A minibinder against a Burkholderiaceae PAS/PAC sensor hybrid histidine kinase

The target was a PAS/PAC sensor hybrid histidine kinase from Burkholderiaceae, and the sequence used may represent one domain of it.

Target: MQQTDRVPSQVLWQIPVRTTRAEEPRVLIADDDLNATRAICLALEDADFSVRAVHTGLDAVTLVRKWRPGVVLLDLTMPLGDGWEAAEAIRAIDVSMLMLAHTSRTSREDWTRAQRTGFNGYFVKPTELDGMIAVLRDFFAVRES

Starting design, a minibinder of 63 residues: MNLREKLKKGIEKLKPKLKNSKSPTRKMILEFVEKQFEKVTDEDSPDFLLIMTLVKYLAKKQQ

Computed backbone of the complex, before any changes:
């Protein structure tokens, strides 16, 4: 594998700027891997995020509409189409949301597609939790500039 | 010391520290780690890597 064929394990492109403090730091995880999702939910809850998990793209779109999370961690390989269709729908609902791809897919094509689809970042599984938590905390912090 | 032995040592260090924790969530994370560690032998598997990141997380919280 050549250097140019690798994606970084963690990349952020454009982070929406929050102008108001959220009442609670809501994170939605959309991923069909129940075991790994439970572990990540527990870690994020321990880090004081309000976390909900769904296991299909359709359920992710539904919960985004009802619950309005600030952050969505979206697996690109979920059932009922794929995470791409869910991502497009979610971005159409809310442009200010931090939408992160959280996936085992490592191709440069997927990276490029994620950027075009409106993801704000790309986290390759397994994600280093301290780095993920730092990104989420920074996003929920109010910035005045 | 190989990677699996380092991980086992990390888990054993966490057990007594988490006995007195008021966080049921951290106790649940440790329980998950212990169960998965018994099942997983391949140090390159996603499940092994998940255990490593959780142990690292818990260890940092005990500093």
């Amino acid at each position: 594998m050549q250097q140019t064929d690798r994606v970084p394990s963690q990349v952020l492109w454009q982070i929406p700027v929050r102008t108001t403090r959220a009442e609670e730091p809501r994170v939605l995880i959309a991923d069909d891997d129940l075991n790994a999702t439970r572990a990540i939910c527990l870690a994020l809850e321990d880090a004081d995020f309000s976390v909900r998990a769904v296991h299909t793209g359709l359920d992710a779109v539904t919960l985004v509409r009802k619950w309005r999370p600030g952050v969505v961690l979206l697996d690109l390989t979920m059932p009922l189409g794929d995470g791409w269709e869910a991502a497009e729908a979610i971005r159409a609902i809310d442009v200010s949301m931090l939408m992160l791809a959280h996936t085992s897919r490592t191709s440069r094509e997927d990276w490029t597609r994620a950027q075009r689809t409106g993801f704000n970042g790309y986290f390759v599984k397994p994600t280093e939790l301290d780095g993920m938590i730092a990104v989420l905390r920074d996003f929920f912090a109010v910035r005045e500039s | 010391m190989n990677l699996r032995e380092k991980l086992k040592k990390g888990i054993e260090k966490l057990k007594p520290k988490l006995k007195n924790s008021k966080s049921p969530t951290r106790k649940m994370i440790l329980e998950f780690v212990e169960k998965q560690f018994e099942k997983v032998t391949d140090e390159d598997s996603p499940d092994f890597l998940l255990i490593m990141t959780l142990v690292k997380y818990l260890a940092k919280k005990q500093q």

All structures and effects on binding described here were computed rather than measured, and they may be mistaken.

The starting design laid its second and third helices against a largely helical surface. From helix 2, Thr25, Met28 and Ile29 gathered around target Leu42, while Phe32 covered target Asn35 and Ala39. Target Asp46 formed a salt bridge with binder Arg26 and hydrogen bonds with binder Ser23 and Tyr57. From helix 3, Leu50 and Leu54 met target Ala39, Thr53 and Tyr57 met target Leu129, and Lys56 and Lys60 paired with target Glu128 and Asp130, respectively. This design was the first running best. Every swap below was in the binder, and each mutant was made from the running best and compared with it.

1. Q36H replaced a helix 2 glutamine that only grazed target Asn35. The swap was predicted to be neutral and was not kept. Histidine made the same marginal contact, which probably explains the indifference. A new hydrogen bond from binder Thr53 to the backbone of target Thr127 brought no evident gain.

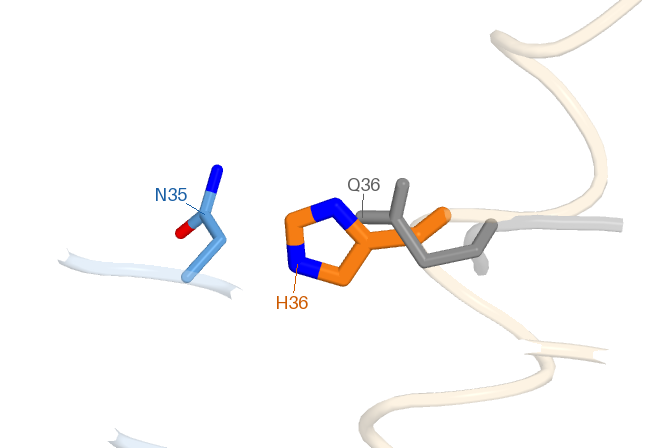
Q36H beside target Asn35, with the old side chain in gray, the new one in orange and the target in blue. Only one of the repeated predictions is pictured each time, with dashes for its possible hydrogen bonds; the discussion ignores those that don't recur across predictions.

2. I29V and Q36I altered two helix 2 residues, the first resting on target Leu42 and the second brushing target Asn35. Predicted binding was about the same, and the starting design stayed. Both replacements preserved those contacts, while binder Thr25 reached target Glu45 and binder Phe32 spread onto target Arg38 and Leu42. This extra packing may have offset the methyl group lost at position 29.

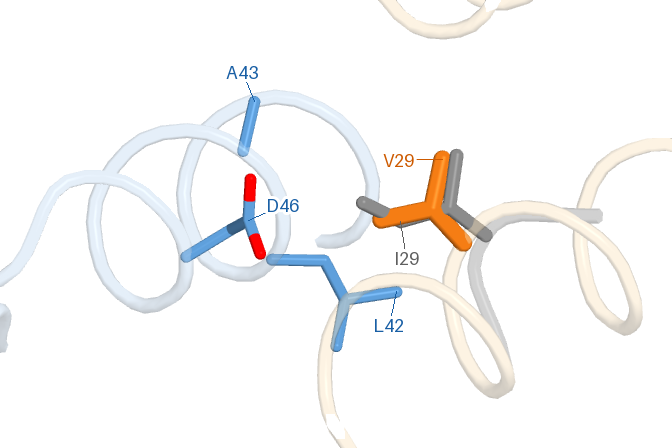
I29V with target Leu42, Ala43 and Asp46.

3. I29M and F32A changed the isoleucine on target Leu42 and the ring over target Asn35 and Ala39. The mutant was a far poorer predicted binder and was discarded. It could not be placed reliably on the target. Losing a broad aromatic surface was a plausible cause, although the flexible methionine may also have contributed.

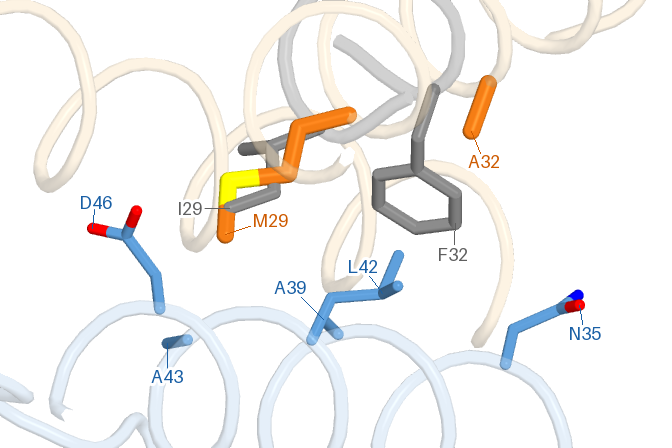
I29M and F32A with target Asn35, Ala39, Leu42, Ala43 and Asp46.

4. K60E reversed the charge of the helix 3 lysine paired with target Asp130. It was predicted to be harmless but offered no advantage, and lysine was retained. The glutamate sat near Asp130, turning an attraction into a meeting of like charges. The salt bridge therefore seemed to contribute little, as is common for ion pairs exposed to water.

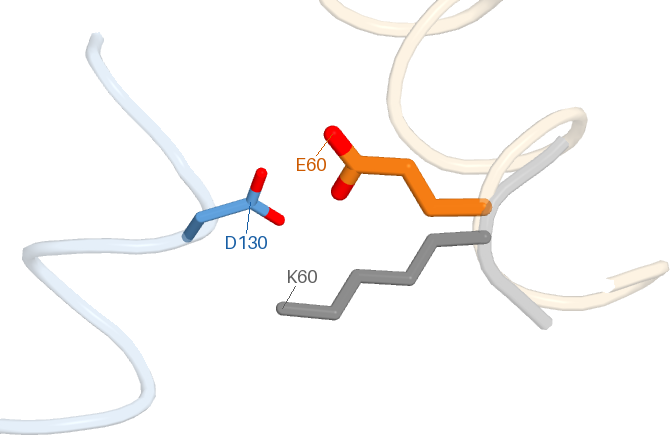
K60E next to target Asp130.

5. I29V, this time alone, shortened the side chain lying against target Leu42. Predicted binding was weaker, and the swap was dropped. No dependable bound arrangement emerged. Comparison with mutant 2 suggested that trimming this isoleucine carried a cost, for which Q36I had somehow compensated.

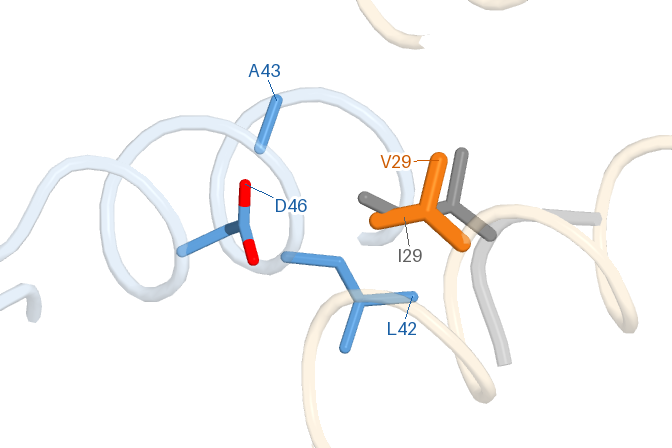
I29V near target Leu42, Ala43 and Asp46.

6. R26N and Y57N replaced two partners of target Asp46. Arg26 had supplied the salt bridge, while Tyr57 had hydrogen bonded to Asp46 and the backbone of target Ala43 and leaned on target Leu129 and Ile133. The pair was expected to reduce affinity greatly and was rejected. The mutant's position on the target was uncertain. Short, neutral asparagines probably could supply neither the charge nor the aromatic packing, but the two losses could not be weighed separately.

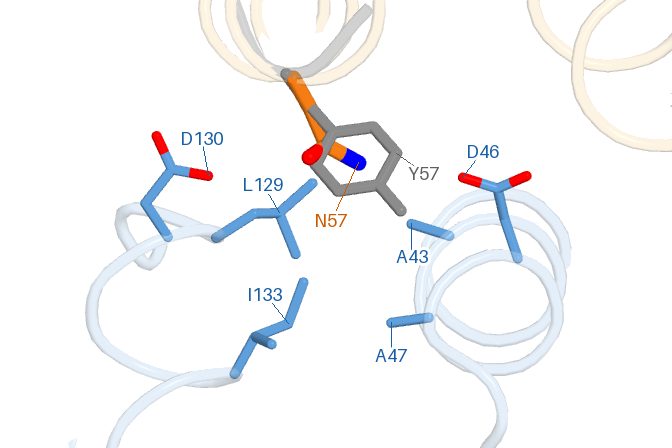
Y57N, laid onto the earlier design's pose, among target Ala43, Asp46, Ala47, Leu129, Asp130 and Ile133.

7. M28K put a charged residue in place of the helix 2 methionine touching target Leu42. The swap was predicted to be highly beneficial, and this mutant became the running best. Lysine still lay against Leu42, as its long hydrocarbon stem allows. Binder Thr25 and Phe32 gained packing on target Glu45 and Arg38, respectively, and binder Gln36 formed a hydrogen bond with target Asn35, although binder Lys56 lost its bridge to target Glu128. Lys28 made no salt bridge itself, so the benefit may have come from better seating of helix 2 or a general attraction to this acidic site.

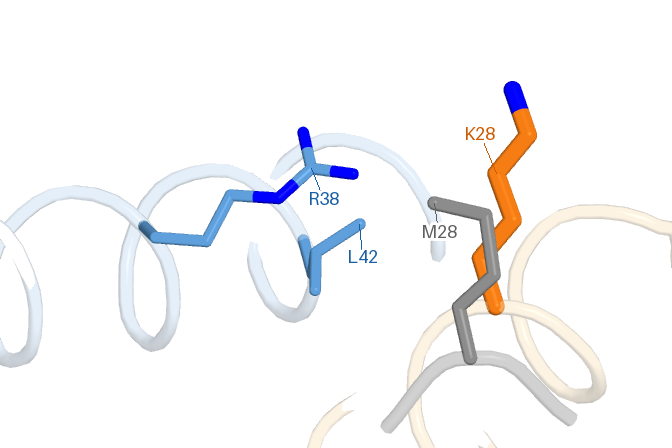
M28K with target Arg38 and Leu42.

8. T25M lengthened a threonine near the start of helix 2 that sat against target Glu45 and Asp46. Predicted binding was much weaker, so threonine stayed. Methionine kept both neighbors and added target Leu42, so the contacts did not explain the loss. A small polar residue may simply suit this spot beside the carboxylates better.

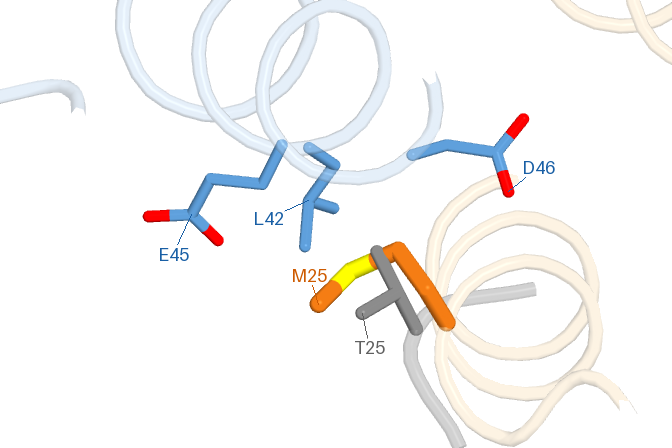
T25M with target Leu42, Glu45 and Asp46.

9. Q36E and K61G changed the glutamine bonded to target Asn35 and a helix 3 lysine lying near the similarly charged target Arg137. Together they were predicted to be very harmful, and neither was kept. Glu36 preserved the hydrogen bond, Gly61 had no lasting contact, and binder Leu50 came away from Asn35. Both swaps made the binder more negative against an acidic surface, and glycine can fray a helix; either effect could have been responsible.

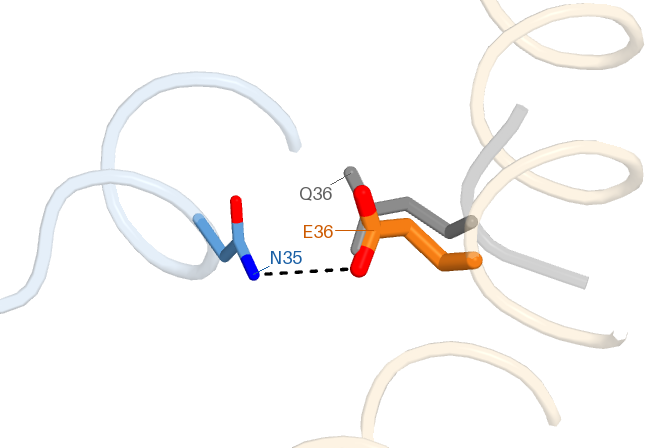
Q36E beside target Asn35.

10. I29Y enlarged the residue on target Leu42, and D47L removed a helix 3 aspartate that hydrogen bonded to target Asn35 in the running best. A large drop in affinity was predicted, and the mutant was set aside. It had no well-defined placement. Crowding by the tyrosine ring and loss of the polar link were both reasonable explanations.

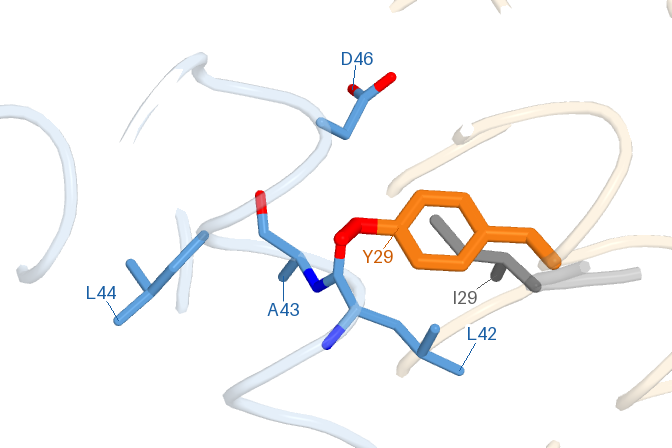
I29Y with target Leu42, Ala43, Leu44 and Asp46.

11. R26T and L54V shortened the arginine paired with target Asp46 and the helix 3 leucine on target Ala39. The combination was predicted to be strongly deleterious and was not carried forward. Thr26 offered Asp46 a hydrogen bond in place of the salt bridge, and Val54 scarcely reached target Ala39 and Leu129. Binder Phe32 also left target Asn35. New salt bridges from binder Lys56 to target Glu128 and binder Lys61 to target Asp46 apparently could not make up for these losses.

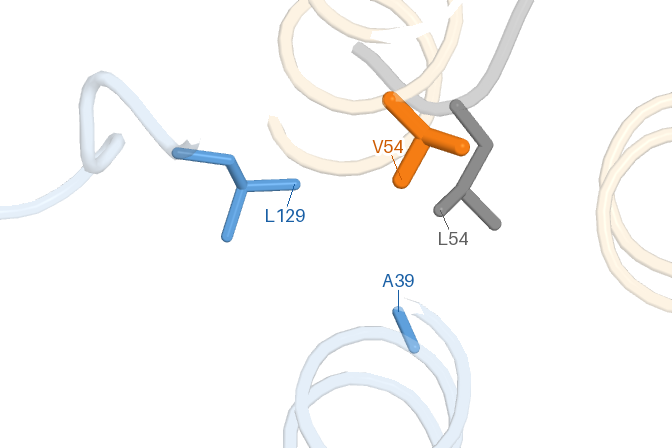
L54V with target Ala39 and Leu129.

12. R26E and L54I revisited the same partners of target Asp46 and Ala39, with a charge reversal and an isomer of leucine. This was a much poorer predicted binder, and the running best stood. No trustworthy complex was obtained. Glutamate would be expected to repel Asp46, and isoleucine, branched near the backbone like valine, may have fitted poorly. Neither this mutant nor the previous one separated the two positions.

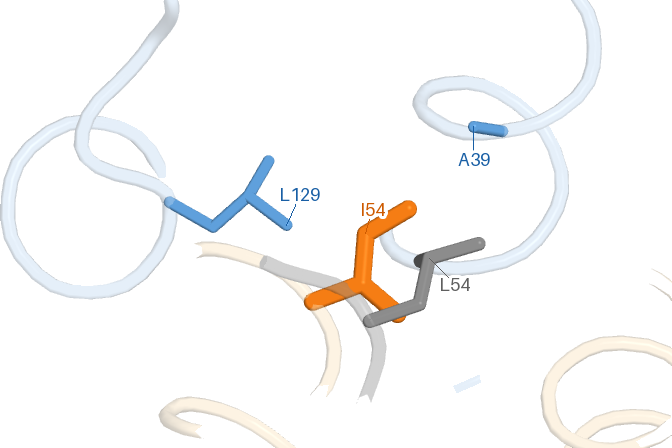
L54I near target Ala39 and Leu129.

13. I29V again trimmed the isoleucine against target Leu42, now with Lys28 present in the binder. It was expected to reduce affinity and was not adopted. Valine still touched Leu42, and binder Lys56 regained target Glu128, but binder Leu50 lost its packing on target Asn35. The agreement with mutant 5 suggested that valine filled this space less completely.

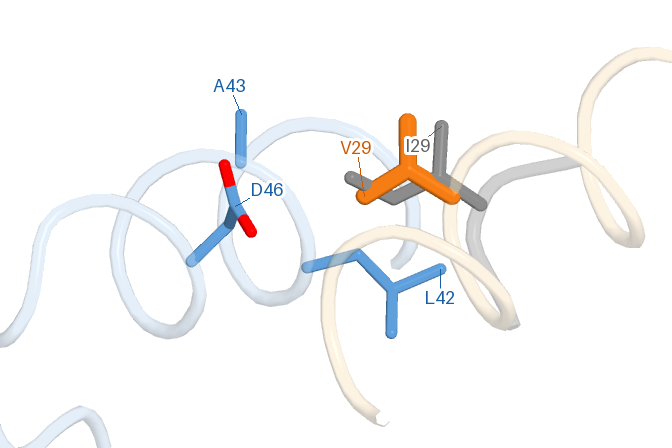
I29V alongside target Leu42, Ala43 and Asp46.

14. D47E added a methylene group to the aspartate bonded to target Asn35. Predicted binding fell sharply, and aspartate was retained. Glutamate found no stable partner, and binder Gln36 and Leu50 also lost their hold on Asn35. Since the charge was unchanged, side chain length probably mattered for arranging this cluster.

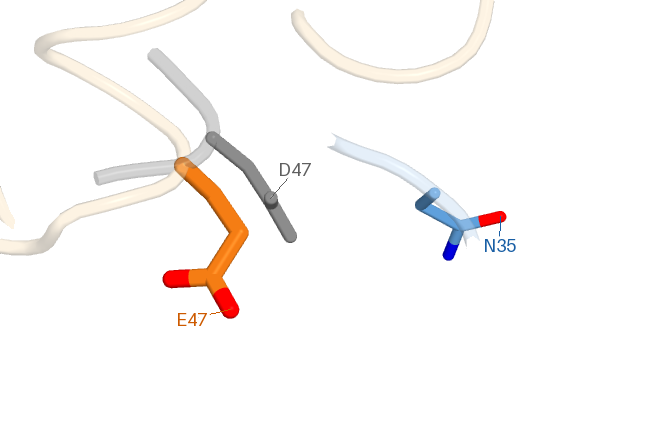
D47E beside target Asn35.

15. L50T placed a smaller, polar residue where a helix 3 leucine had pressed on target Asn35 and Ala36. The swap was expected to enhance affinity, and it joined M28K in the running best. Threonine only skimmed target Asn35, Ala36 and Ala39, while binder Tyr57 gained packing against target Ala43. Removing bulk here may have let helix 3 settle more favorably farther along.

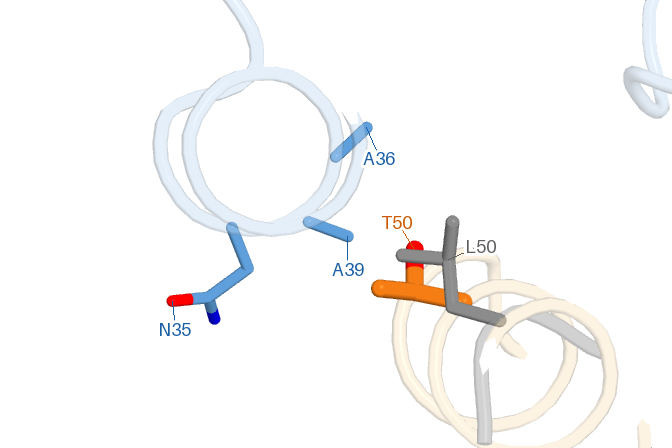
L50T with target Asn35, Ala36 and Ala39.

16. I29L moved the branch point of the side chain resting on target Leu42. The change was predicted to be severely deleterious, and isoleucine remained. Leucine touched both Leu42 and target Ala43, and binder Thr25 also reached Leu42, but binder Gln36 and Asp47 lost their hydrogen bonds to target Asn35. The new shape may have shifted the binder, gaining local packing at the expense of the other end of the interface.

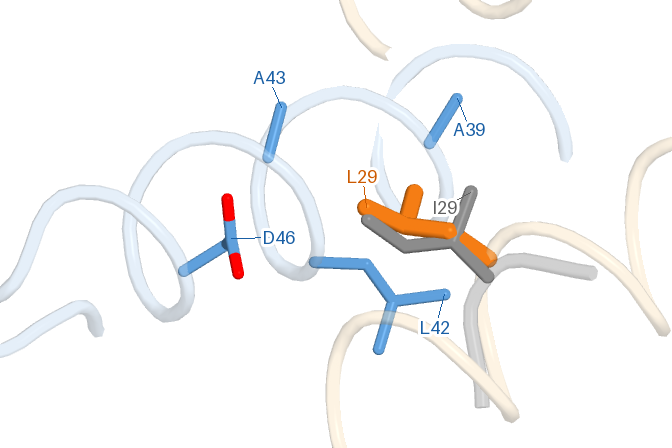
I29L with target Ala39, Leu42, Ala43 and Asp46.

17. Q36L replaced the glutamine bonded to target Asn35, and L49Q replaced a helix 3 leucine that by then had no persistent target contact. The mutant was a better predicted binder, and both swaps entered the running best. Leu36 packed against Asn35, and Gln49 lay on target Pro126. The hydrogen bond at position 36 thus appeared replaceable, and glutamine may have suited a partly exposed edge, but neither swap could be credited alone.

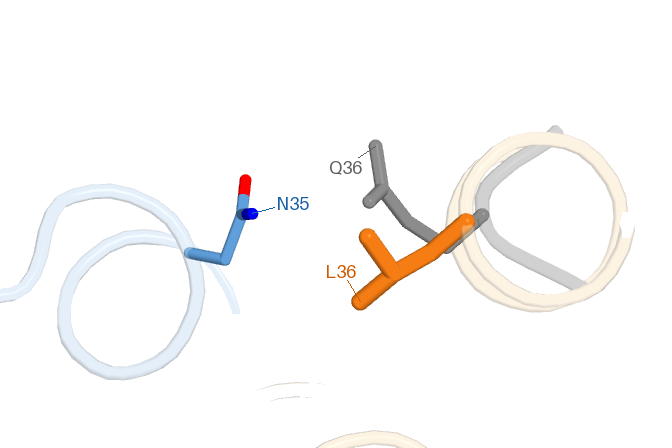
Q36L beside target Asn35.

18. P46S replaced a proline early in helix 3 that lightly touched target Asp33. The predicted effect was neutral, and proline stayed. Serine formed a hydrogen bond with Asp33, which probably did little more than replace bonds that both groups could make with water.

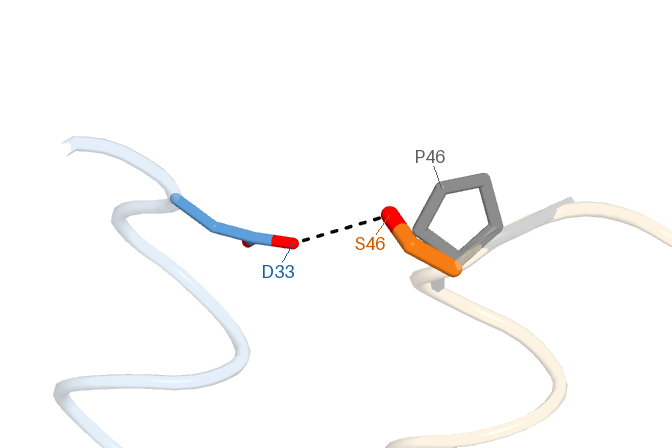
P46S next to target Asp33.

The best design overall was mutant 17, carrying M28K, Q36L, L49Q and L50T. It was a far better predicted binder than the starting design, and its interface was modelled with confidence.

Final design: MNLREKLKKGIEKLKPKLKNSKSPTRKKILEFVEKLFEKVTDEDSPDFQTIMTLVKYLAKKQQ

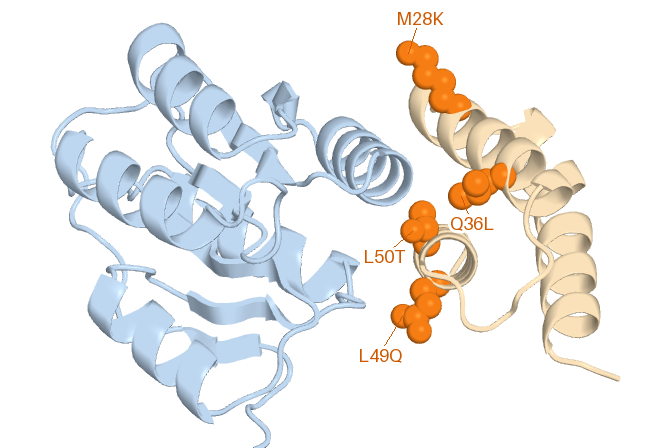
The whole final complex, with the target in pale blue, the binder in pale orange and the side chains that differ from the start as orange spheres.

The predictions favored a binder that covered the nonpolar patch of target Ala39, Leu42, Ala43, Leu129 and Ile133 while engaging target Asp46 and Asn35 at either end. On the binder, Ile29 was the clearest case of shape selection, since both valine and leucine weakened predicted binding as single swaps. The aromatic Phe32 and Tyr57, Leu54 on target Ala39, and the positive Arg26 opposite target Asp46 also appeared worth keeping, although each was changed only in double mutants. Short polar side chains were preferred at binder positions 25 and 47: threonine beside target Glu45 and Asp46, and aspartate bonded to target Asn35.

Around this core, the predictions favored lysine over methionine at binder position 28, threonine over leucine at 50, and Leu36 together with Gln49. They were largely indifferent to charge reversal at 60 and to an added hydrogen bond at 46. They argued against lengthening residues 25 or 47, reshaping residue 29, and combinations that removed an aromatic ring or Arg26, or joined Glu36 with Gly61. Added contacts alone were a poor guide to predicted affinity, which seemed to depend more on side chains sized to let both helices sit well together.